Interviewer: The binder covers a mostly helical surface of RsfS, the ribosomal silencing factor of Gammaproteobacteria, along with a few loop residues.

The target sequence is: MQGKALQDFVIDKIDDLKGQDIVAIDVHGKSSITDCMIICTGTSTRHVMSIADHVVQESRAAGMLPLGVEGEAAADWIVVDLGDVMVHVMQEESRRLYELEKTLELMREVAAGGRWHQNAGLGTDRL

The starting antibody Fv is: VH: QVQLVQSGAEVKKPGASVKVSCKAFGYGFFLYLIHWVRQAPGQGLEWVGWIDSDDGETNYAQKFQGRVTMTRDTSISTAYMELSRLRSDDTAVYYCARSYIYAGPLDIWGQGTMVTVSS VL: DIQMTQSPSSVSASVGDRVTIACRASESVGNELNWYQQRPGKAPQLLIYAASRLQSGVPSRFSGSGSGTDFTLTINSLQPEDFATYYCQQDYETPYTFGGGTKLEIK

This is the structural model for those sequences.
Amino acid sequence: MQGKALQDFVIDKIDDLKGQDIVAIDVHGKSSITDCMIICTGTSTRHVMSIADHVVQESRAAGMLPLGVEGEAAADWIVVDLGDVMVHVMQEESRRLYELEKTLELMREVAAGGRWHQNAGLGTDRL
Amino acid sequence: QVQLVQSGAEVKKPGASVKVSCKAFGYGFFLYLIHWVRQAPGQGLEWVGWIDSDDGETNYAQKFQGRVTMTRDTSISTAYMELSRLRSDDTAVYYCARSYIYAGPLDIWGQGTMVTVSS
Amino acid sequence: DIQMTQSPSSVSASVGDRVTIACRASESVGNELNWYQQRPGKAPQLLIYAASRLQSGVPSRFSGSGSGTDFTLTINSLQPEDFATYYCQQDYETPYTFGGGTKLEIK
Repeated sequence: MQGKALQDFVIDKIDDLKGQDIVAIDVHGKSSITDCMIICTGTSTRHVMSIADHVVQESRAAGMLPLGVEGEAAADWIVVDLGDVMVHVMQEESRRLYELEKTLELMREVAAGGRWHQNAGLGTDRL
Repeated sequence: QVQLVQSGAEVKKPGASVKVSCKAFGYGFFLYLIHWVRQAPGQGLEWVGWIDSDDGETNYAQKFQGRVTMTRDTSISTAYMELSRLRSDDTAVYYCARSYIYAGPLDIWGQGTMVTVSS
Repeated sequence: DIQMTQSPSSVSASVGDRVTIACRASESVGNELNWYQQRPGKAPQLLIYAASRLQSGVPSRFSGSGSGTDFTLTINSLQPEDFATYYCQQDYETPYTFGGGTKLEIK
């Protein structure tokens, strides 16, 4: 399962557990790590954990072993790496603090300018 | 693998109590409710109640209020259902099953525990 | 309590047939309606949740529809393993009541 089908699958699994404010950001050709970022909000650490757990378990059941899961201990922000799709499950406070959507939109604008390079952090920087 | 494994069959006399266990494997126990559902011989499914695996909060069907006690031990990922003052019409298979606290379908079921109440 | 009424109580059918099972709630449950299959001597297994969503690993010949009070489970092209008892269940409010079951028998 790849591309749009994988995006729809992930969105459905987040929606199964009433994940809030689901945003899908297409970064195909603009990021070296994934094609799409899906961001959603959980209302508590337990809700964030439950959404991430559901995505992981249902991905395994569908034959798609996650490449990685990060942030489970604190559970204010969990990342599930499915290769073509990277899932961010966040509490509202963490989502506001890091402004992940704005950072990814800036990455898209930089890529549209025709240049791209890797830096030591998460996003990319303009050369 | 994800599974729920229940304790073995019980034979009890009227007026006694029974305690059935349900041990969880392969998943984050505290993320779920454990429900108990019973089925009398040749009959349909009857919801008994649930326990929140995290904080131990319970919700019982009114029919069982005062006779059922659900508990859990998070250190061994195990839920328990105790039914007291047993009657012959409590003879049934008792299933445990899980749901997320944010969605209600029972996606994984235990194998069932037969409880027979006879003199 | 929300009462769940299934019909028919039993049905005889042949391999390859299409079967439809109805479930009616005594009051609206929105889409919070699940379907389970129980084979003889086994625990129930989840087939359909949220009225129409197929559980992982369930064959696509199973489908669910409806909302509010009226729901349907459809089995297209019956297979030998589909001869079982089927239950609907609402998870809208406690107690989470089940329908009386529909036994599907080989003709």

How do the two meet?

Designer: The heavy chain, HC, lies over the target helix carrying R46, M49, S50, D53 and H54. The light chain, LC, meets target K13, D15, D16 and E58. Numbering is sequential along each chain and follows no antibody scheme. Every structure and binding outcome here is a prediction, with nothing measured.

Interviewer: The first mutant combines HC F30L and Y32V in CDR-H1. What happens?

Designer: HC F30 rests against target M49 and makes a backbone hydrogen bond to R46, while HC Y32 hydrogen-bonds to target D53. The mutant is predicted to bind far more weakly, so the start is retained. No reliable pose emerges. Losing two aromatic rings may leave the loop poorly supported, but neither mutation can be singled out.

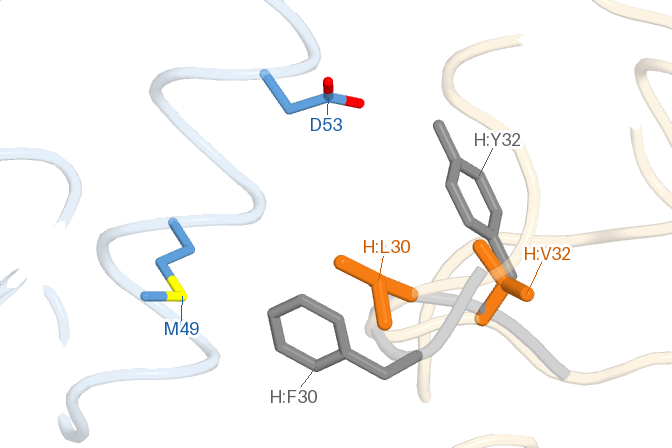
HC F30L and Y32V overlaid on the earlier pose near target M49 and D53, with old side chains gray, new ones orange and target residues blue. Here and below, any dashes link polar atoms that lie close in one sampled model; only those that persist from model to model count as bonds in the text.

Interviewer: What about LC R53Y, in CDR-L2?

Designer: The arginine forms salt bridges with target D15 and D16. Predicted binding is greatly reduced, and the mutation is dropped. The antibody again cannot be placed with confidence, plausibly because a bulky neutral ring cannot replace a positive charge beside these acids.

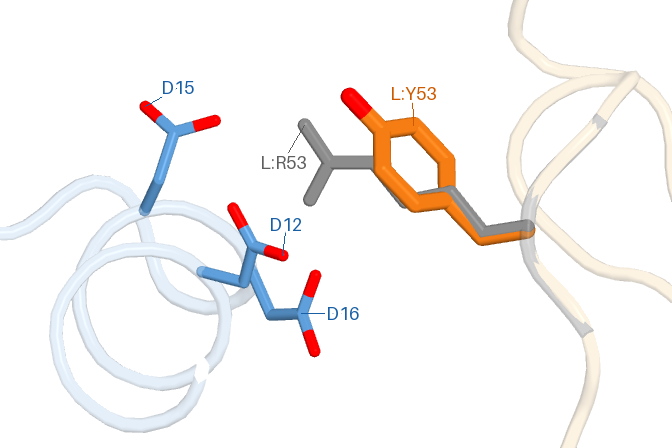
LC R53Y overlaid on the earlier pose, beside target D12, D15 and D16.

Interviewer: And LC R53K?

Designer: It replaces the same arginine, paired with target D15 and D16. This mutant is predicted to bind more tightly and becomes the best design so far. Lysine keeps both bridges and adds one to target D12, suggesting that its compact charged tip fits well among the three aspartates.

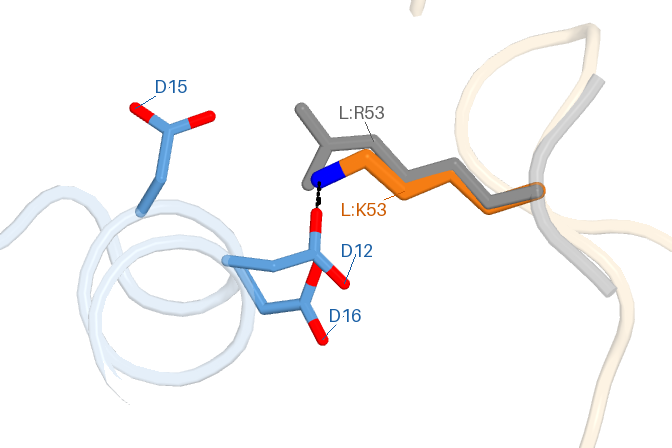
LC R53K with target D12, D15 and D16.

Interviewer: How does HC I101A fare in CDR-H3?

Designer: The isoleucine leans against target R46. Predicted binding is improved, and alanine is carried forward. It only grazes that arginine, while neighboring HC Y100 gains packing against target D53. A smaller side chain may let the loop settle more comfortably.

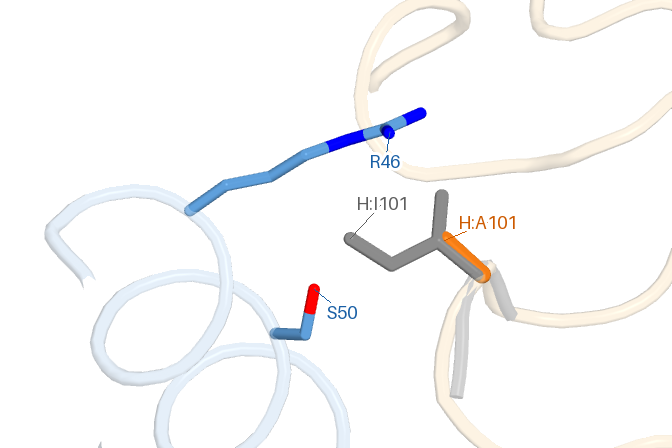
HC I101A beside target R46 and S50.

Interviewer: What does HC Y100E do next door?

Designer: The tyrosine lies against target L17, S50, D53 and H54, hydrogen-bonding to D53 and the H54 backbone. Predicted binding is much weaker, so tyrosine stays. Glutamate keeps only the L17 packing and puts a negative charge near target D53, which probably repels it. HC Y32 and Y102 also lose hydrogen bonds to the target.

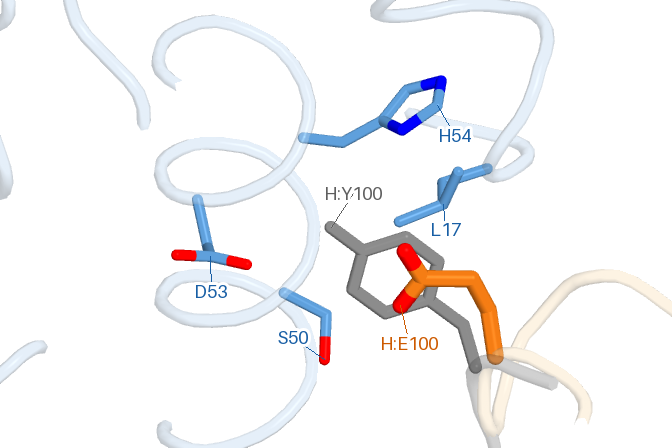
HC Y100E with target L17, S50, D53 and H54.

Interviewer: Back in CDR-H1, what about HC G28R?

Designer: The glycine has no consistent contact with the target. The mutation is predicted to be beneficial and is kept. Arginine forms salt bridges with target D53 and E72, which apparently outweigh the loss of HC Y100's packing against D53. Its long side chain carries a complementary charge to acids that glycine cannot reach.

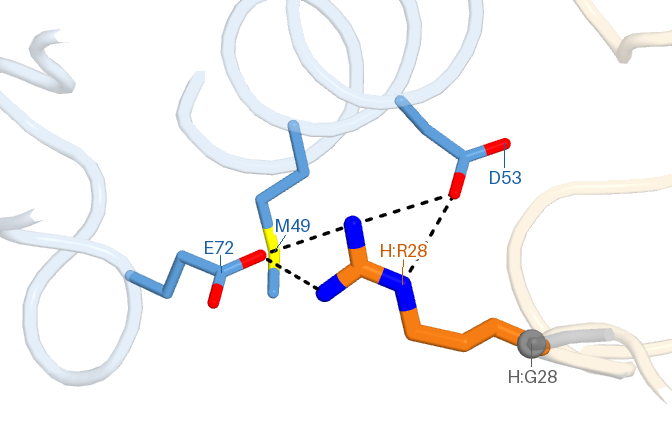
HC G28R near target M49, D53 and E72.

Interviewer: What follows from HC A103L, in CDR-H3?

Designer: The alanine lightly brushes target D16 and L17. With leucine, predicted binding is reduced, so alanine remains. Leucine finds no stable contact, HC L31 loses its packing against target S50, and LC S56 loses its hydrogen bond to target E58. The extra bulk may disturb how both chains sit.

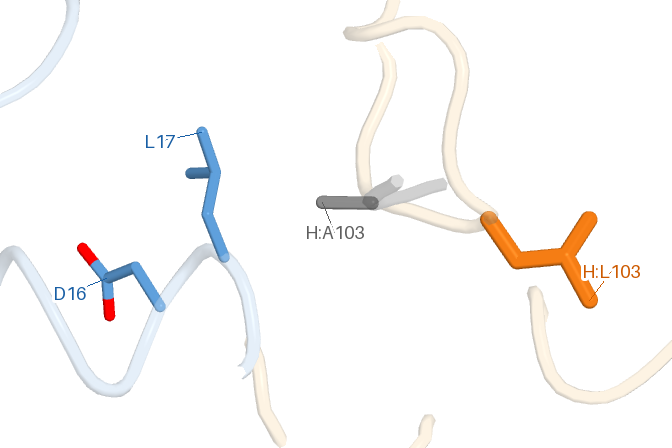
HC A103L beside target D16 and L17.

Interviewer: And HC D52L, in CDR-H2?

Designer: That aspartate makes a salt bridge with target R46. Replacing it is predicted to be strongly deleterious, and the mutant is set aside. Leucine scarcely reaches the arginine, and HC F30 loses its backbone hydrogen bond there. HC D54 gains a bridge to target R46, but that seems a poor substitute for an acid at HC position 52.

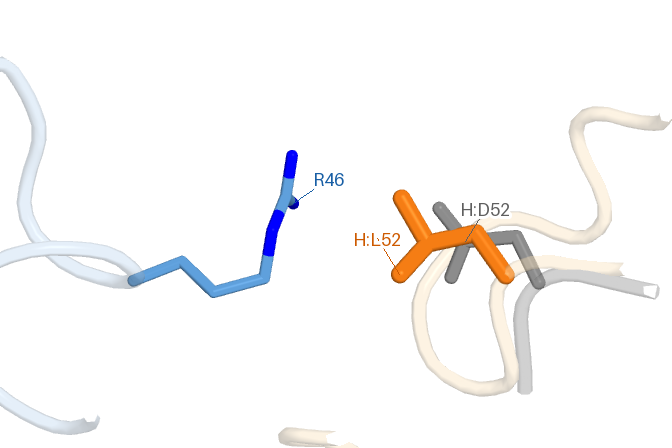
HC D52L with target R46.

Interviewer: Suppose HC Y100S is paired with LC K53S?

Designer: The tyrosine spans target L17, S50, D53 and H54, and the lysine bridges target D12, D15 and D16. The pair is predicted to bind more weakly and is not adopted. HC S100 just skims target L17, LC S53 has no lasting contact, and LC E32 loses a salt bridge to target K18. HC Y102 and D54 gain contacts, but probably too little to offset two shortened side chains.

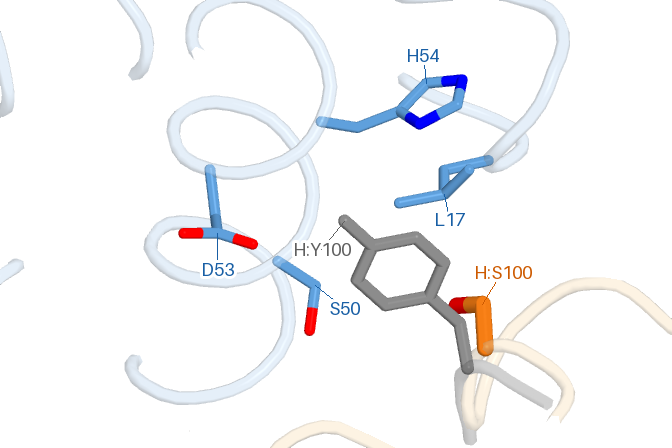
HC Y100S with target L17, S50, D53 and H54.

Interviewer: What about HC A101D with LC K53V?

Designer: The alanine is in faint contact with target R46, and the lysine holds the aspartate cluster. Predicted binding is weaker, so neither mutation is kept. In a shifted pose, HC D101 hydrogen-bonds to target T43 and S44 and rests against H47, while valine makes no steady contact. HC F30 and L31 come off target M49, and HC R28 loses target E72. The lost bridges and packing may outweigh the gains, though each mutation's share is unclear.

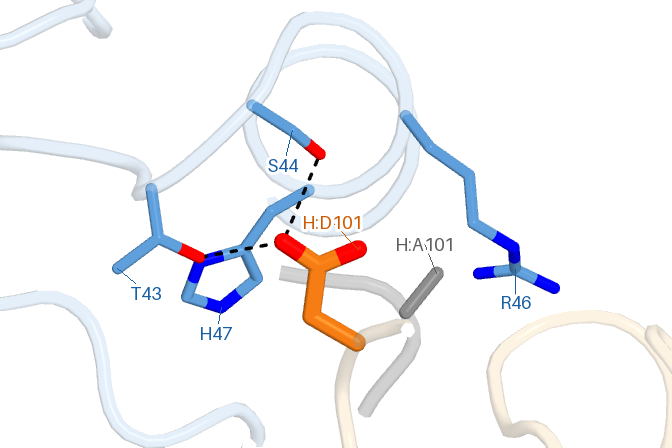
HC A101D near target T43, S44, R46 and H47, with the old binder overlaid on the new pose.

Interviewer: How does HC P105Y do together with LC S56R?

Designer: The proline, in CDR-H3, has no regular target partner, and the serine, in CDR-L2, hydrogen-bonds to target E58. Predicted binding is stronger, making this the best design so far. LC R56 forms a salt bridge with target E58 and lies against A61. HC Y105 only brushes target D16, L17 and H54, and HC Y32 loses its hydrogen bond to target D53. The new charge pair is a plausible explanation, but the two mutations arrive together.

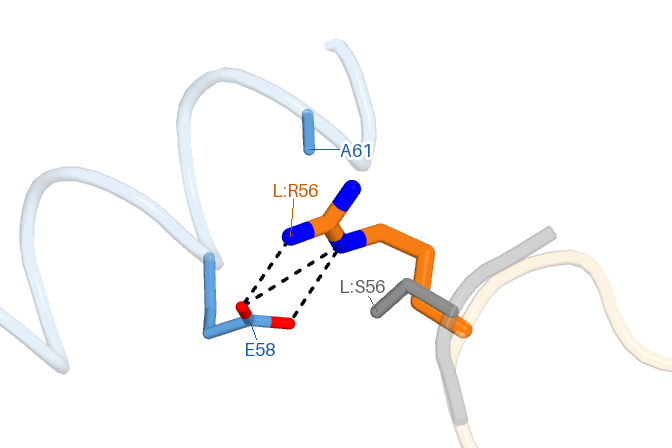
LC S56R with target E58 and A61.

Interviewer: What does HC Y32F change?

Designer: By now this tyrosine only skirts target R46 and D53. Predicted binding is essentially unchanged, and tyrosine is retained. Phenylalanine makes the same slight contacts, and HC Y100 regains packing against target D53. The hydroxyl appears to contribute little in this setting.

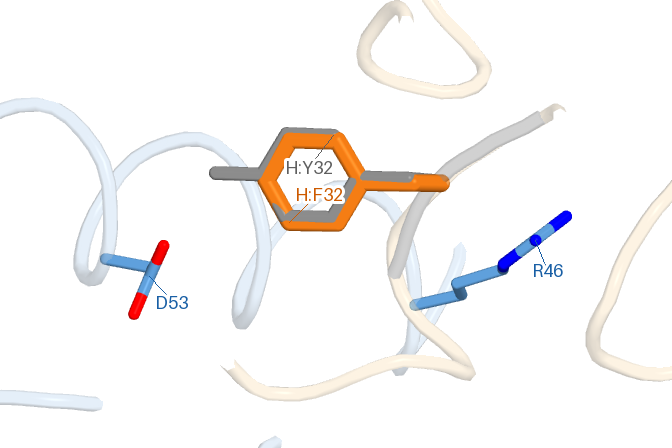
HC Y32F beside target R46 and D53.

Interviewer: And HC F30Y plus HC Y105H?

Designer: The phenylalanine still covers target M49 and bonds through the backbone to R46, while the tyrosine grazes target D16, L17 and H54. The combination is predicted to be neutral, leaving the best design so far in place. HC Y30 preserves both interactions, and HC H105 has no persistent contact. Either aromatic ring seems to serve against the methionine.

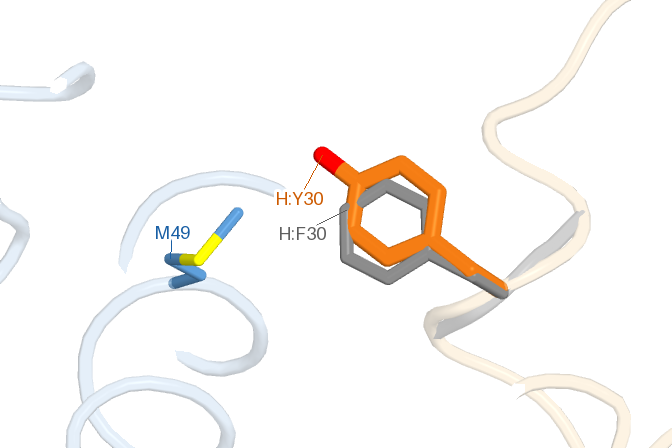
HC F30Y with target M49.

Interviewer: What happens with HC L31D and LC K53R?

Designer: The CDR-H1 leucine sits against target M49, S50 and D53, and the lysine pairs with target D12, D15 and D16. This mutant is predicted to bind much more weakly and is discarded. LC R53 keeps those bridges, but HC D31 hardly meets target R46 and S50. HC R28 also loses its salt bridges, and HC F30 its packing. That suggests an acid is unwelcome near target D53, although HC L31D is not tested alone.

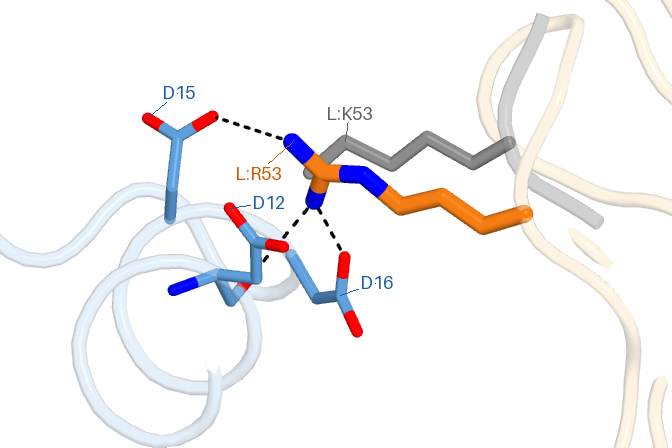
LC K53R with target D12, D15 and D16.

Interviewer: How about HC Y105F?

Designer: The tyrosine has only glancing contacts with target D16, L17 and H54. Predicted binding stays about the same, so tyrosine remains. Phenylalanine just reaches target D16, and HC Y32 recovers its hydrogen bond to target D53. This hydroxyl also looks dispensable.

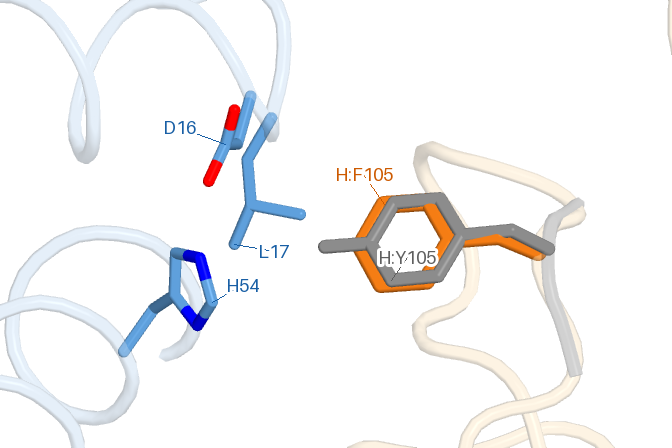
HC Y105F near target D16, L17 and H54.

Interviewer: And LC K53P?

Designer: The lysine is again bridging target D12, D15 and D16. Proline is predicted to be deleterious and is not carried forward. It makes no sustained contact, and as a single mutation it supports the inference that this patch favors a positive partner. Proline may also constrain the loop's backbone.

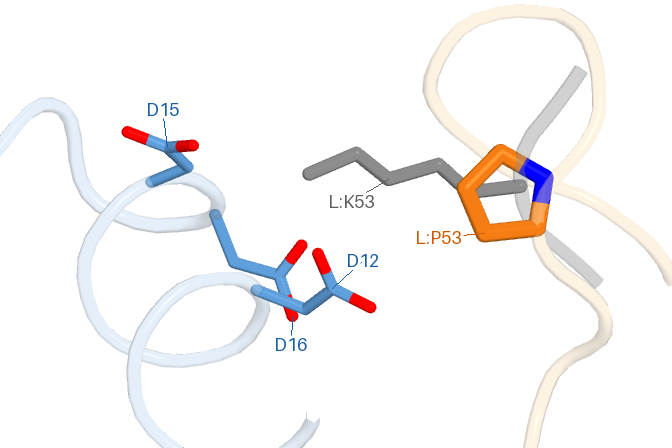
LC K53P beside target D12, D15 and D16.

Interviewer: What comes of HC Y100R with LC K53R?

Designer: The tyrosine rests on target L17, S50 and H54 and hydrogen-bonds to D53 and the H54 backbone, while the lysine engages the aspartate cluster. Together the mutations are predicted to be roughly neutral, so neither is adopted. HC R100 lies against target L17, D53 and H54 and forms a salt bridge with D53. LC R53 bridges target D15 and D16 but misses D12. Arginine may stand in for the tyrosine, or a gain at one site may mask a loss at the other.

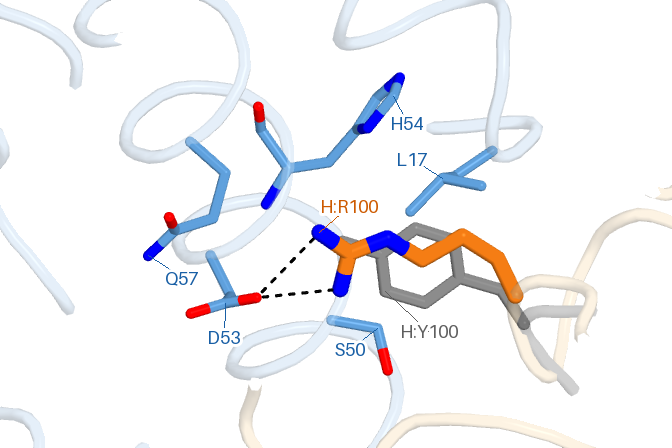
HC Y100R with target L17, S50, D53, H54 and Q57.

Interviewer: Which design is best overall?

Designer: The one carrying HC G28R, I101A and P105Y with LC R53K and S56R. It is predicted to bind far more tightly than the start, and its interface is modelled with confidence.

Its sequence is: VH: QVQLVQSGAEVKKPGASVKVSCKAFGYRFFLYLIHWVRQAPGQGLEWVGWIDSDDGETNYAQKFQGRVTMTRDTSISTAYMELSRLRSDDTAVYYCARSYAYAGYLDIWGQGTMVTVSS VL: DIQMTQSPSSVSASVGDRVTIACRASESVGNELNWYQQRPGKAPQLLIYAASKLQRGVPSRFSGSGSGTDFTLTINSLQPEDFATYYCQQDYETPYTFGGGTKLEIK

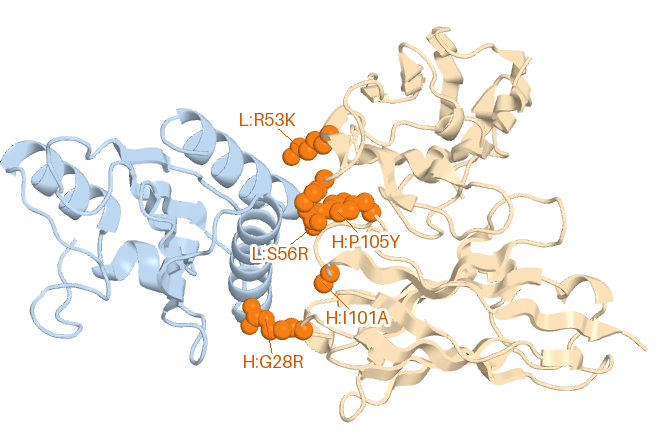
The whole final complex, with the target pale blue, the binder pale orange and side chains that differ from the start as orange spheres.

Interviewer: So what does this target want from a binder?

Designer: The predictions favor positive side chains facing its acids: lysine at LC 53 for target D12, D15 and D16, and arginine at HC 28 for target D53 and E72. Arginine at LC 56 probably suits target E58, though that evidence comes from a double mutant. Target R46 calls for the opposite charge, supplied by HC D52.

Between these charge pairs, they favor an aromatic ring at HC 30 and leucine at HC 31 over target M49. HC 100 seems to need a large side chain that can both pack and bond to target D53, meaning tyrosine or possibly arginine. HC Y102 against target H47 and S50, LC Y49 against target D16, and LC E32 opposite target K18 also carry the modelled interface, but no mutant tests them.

The predictions argue against extra bulk at HC 101 and 103, where alanine is preferred, against acids near target D53, and against removing the charge at HC 52 or LC 53.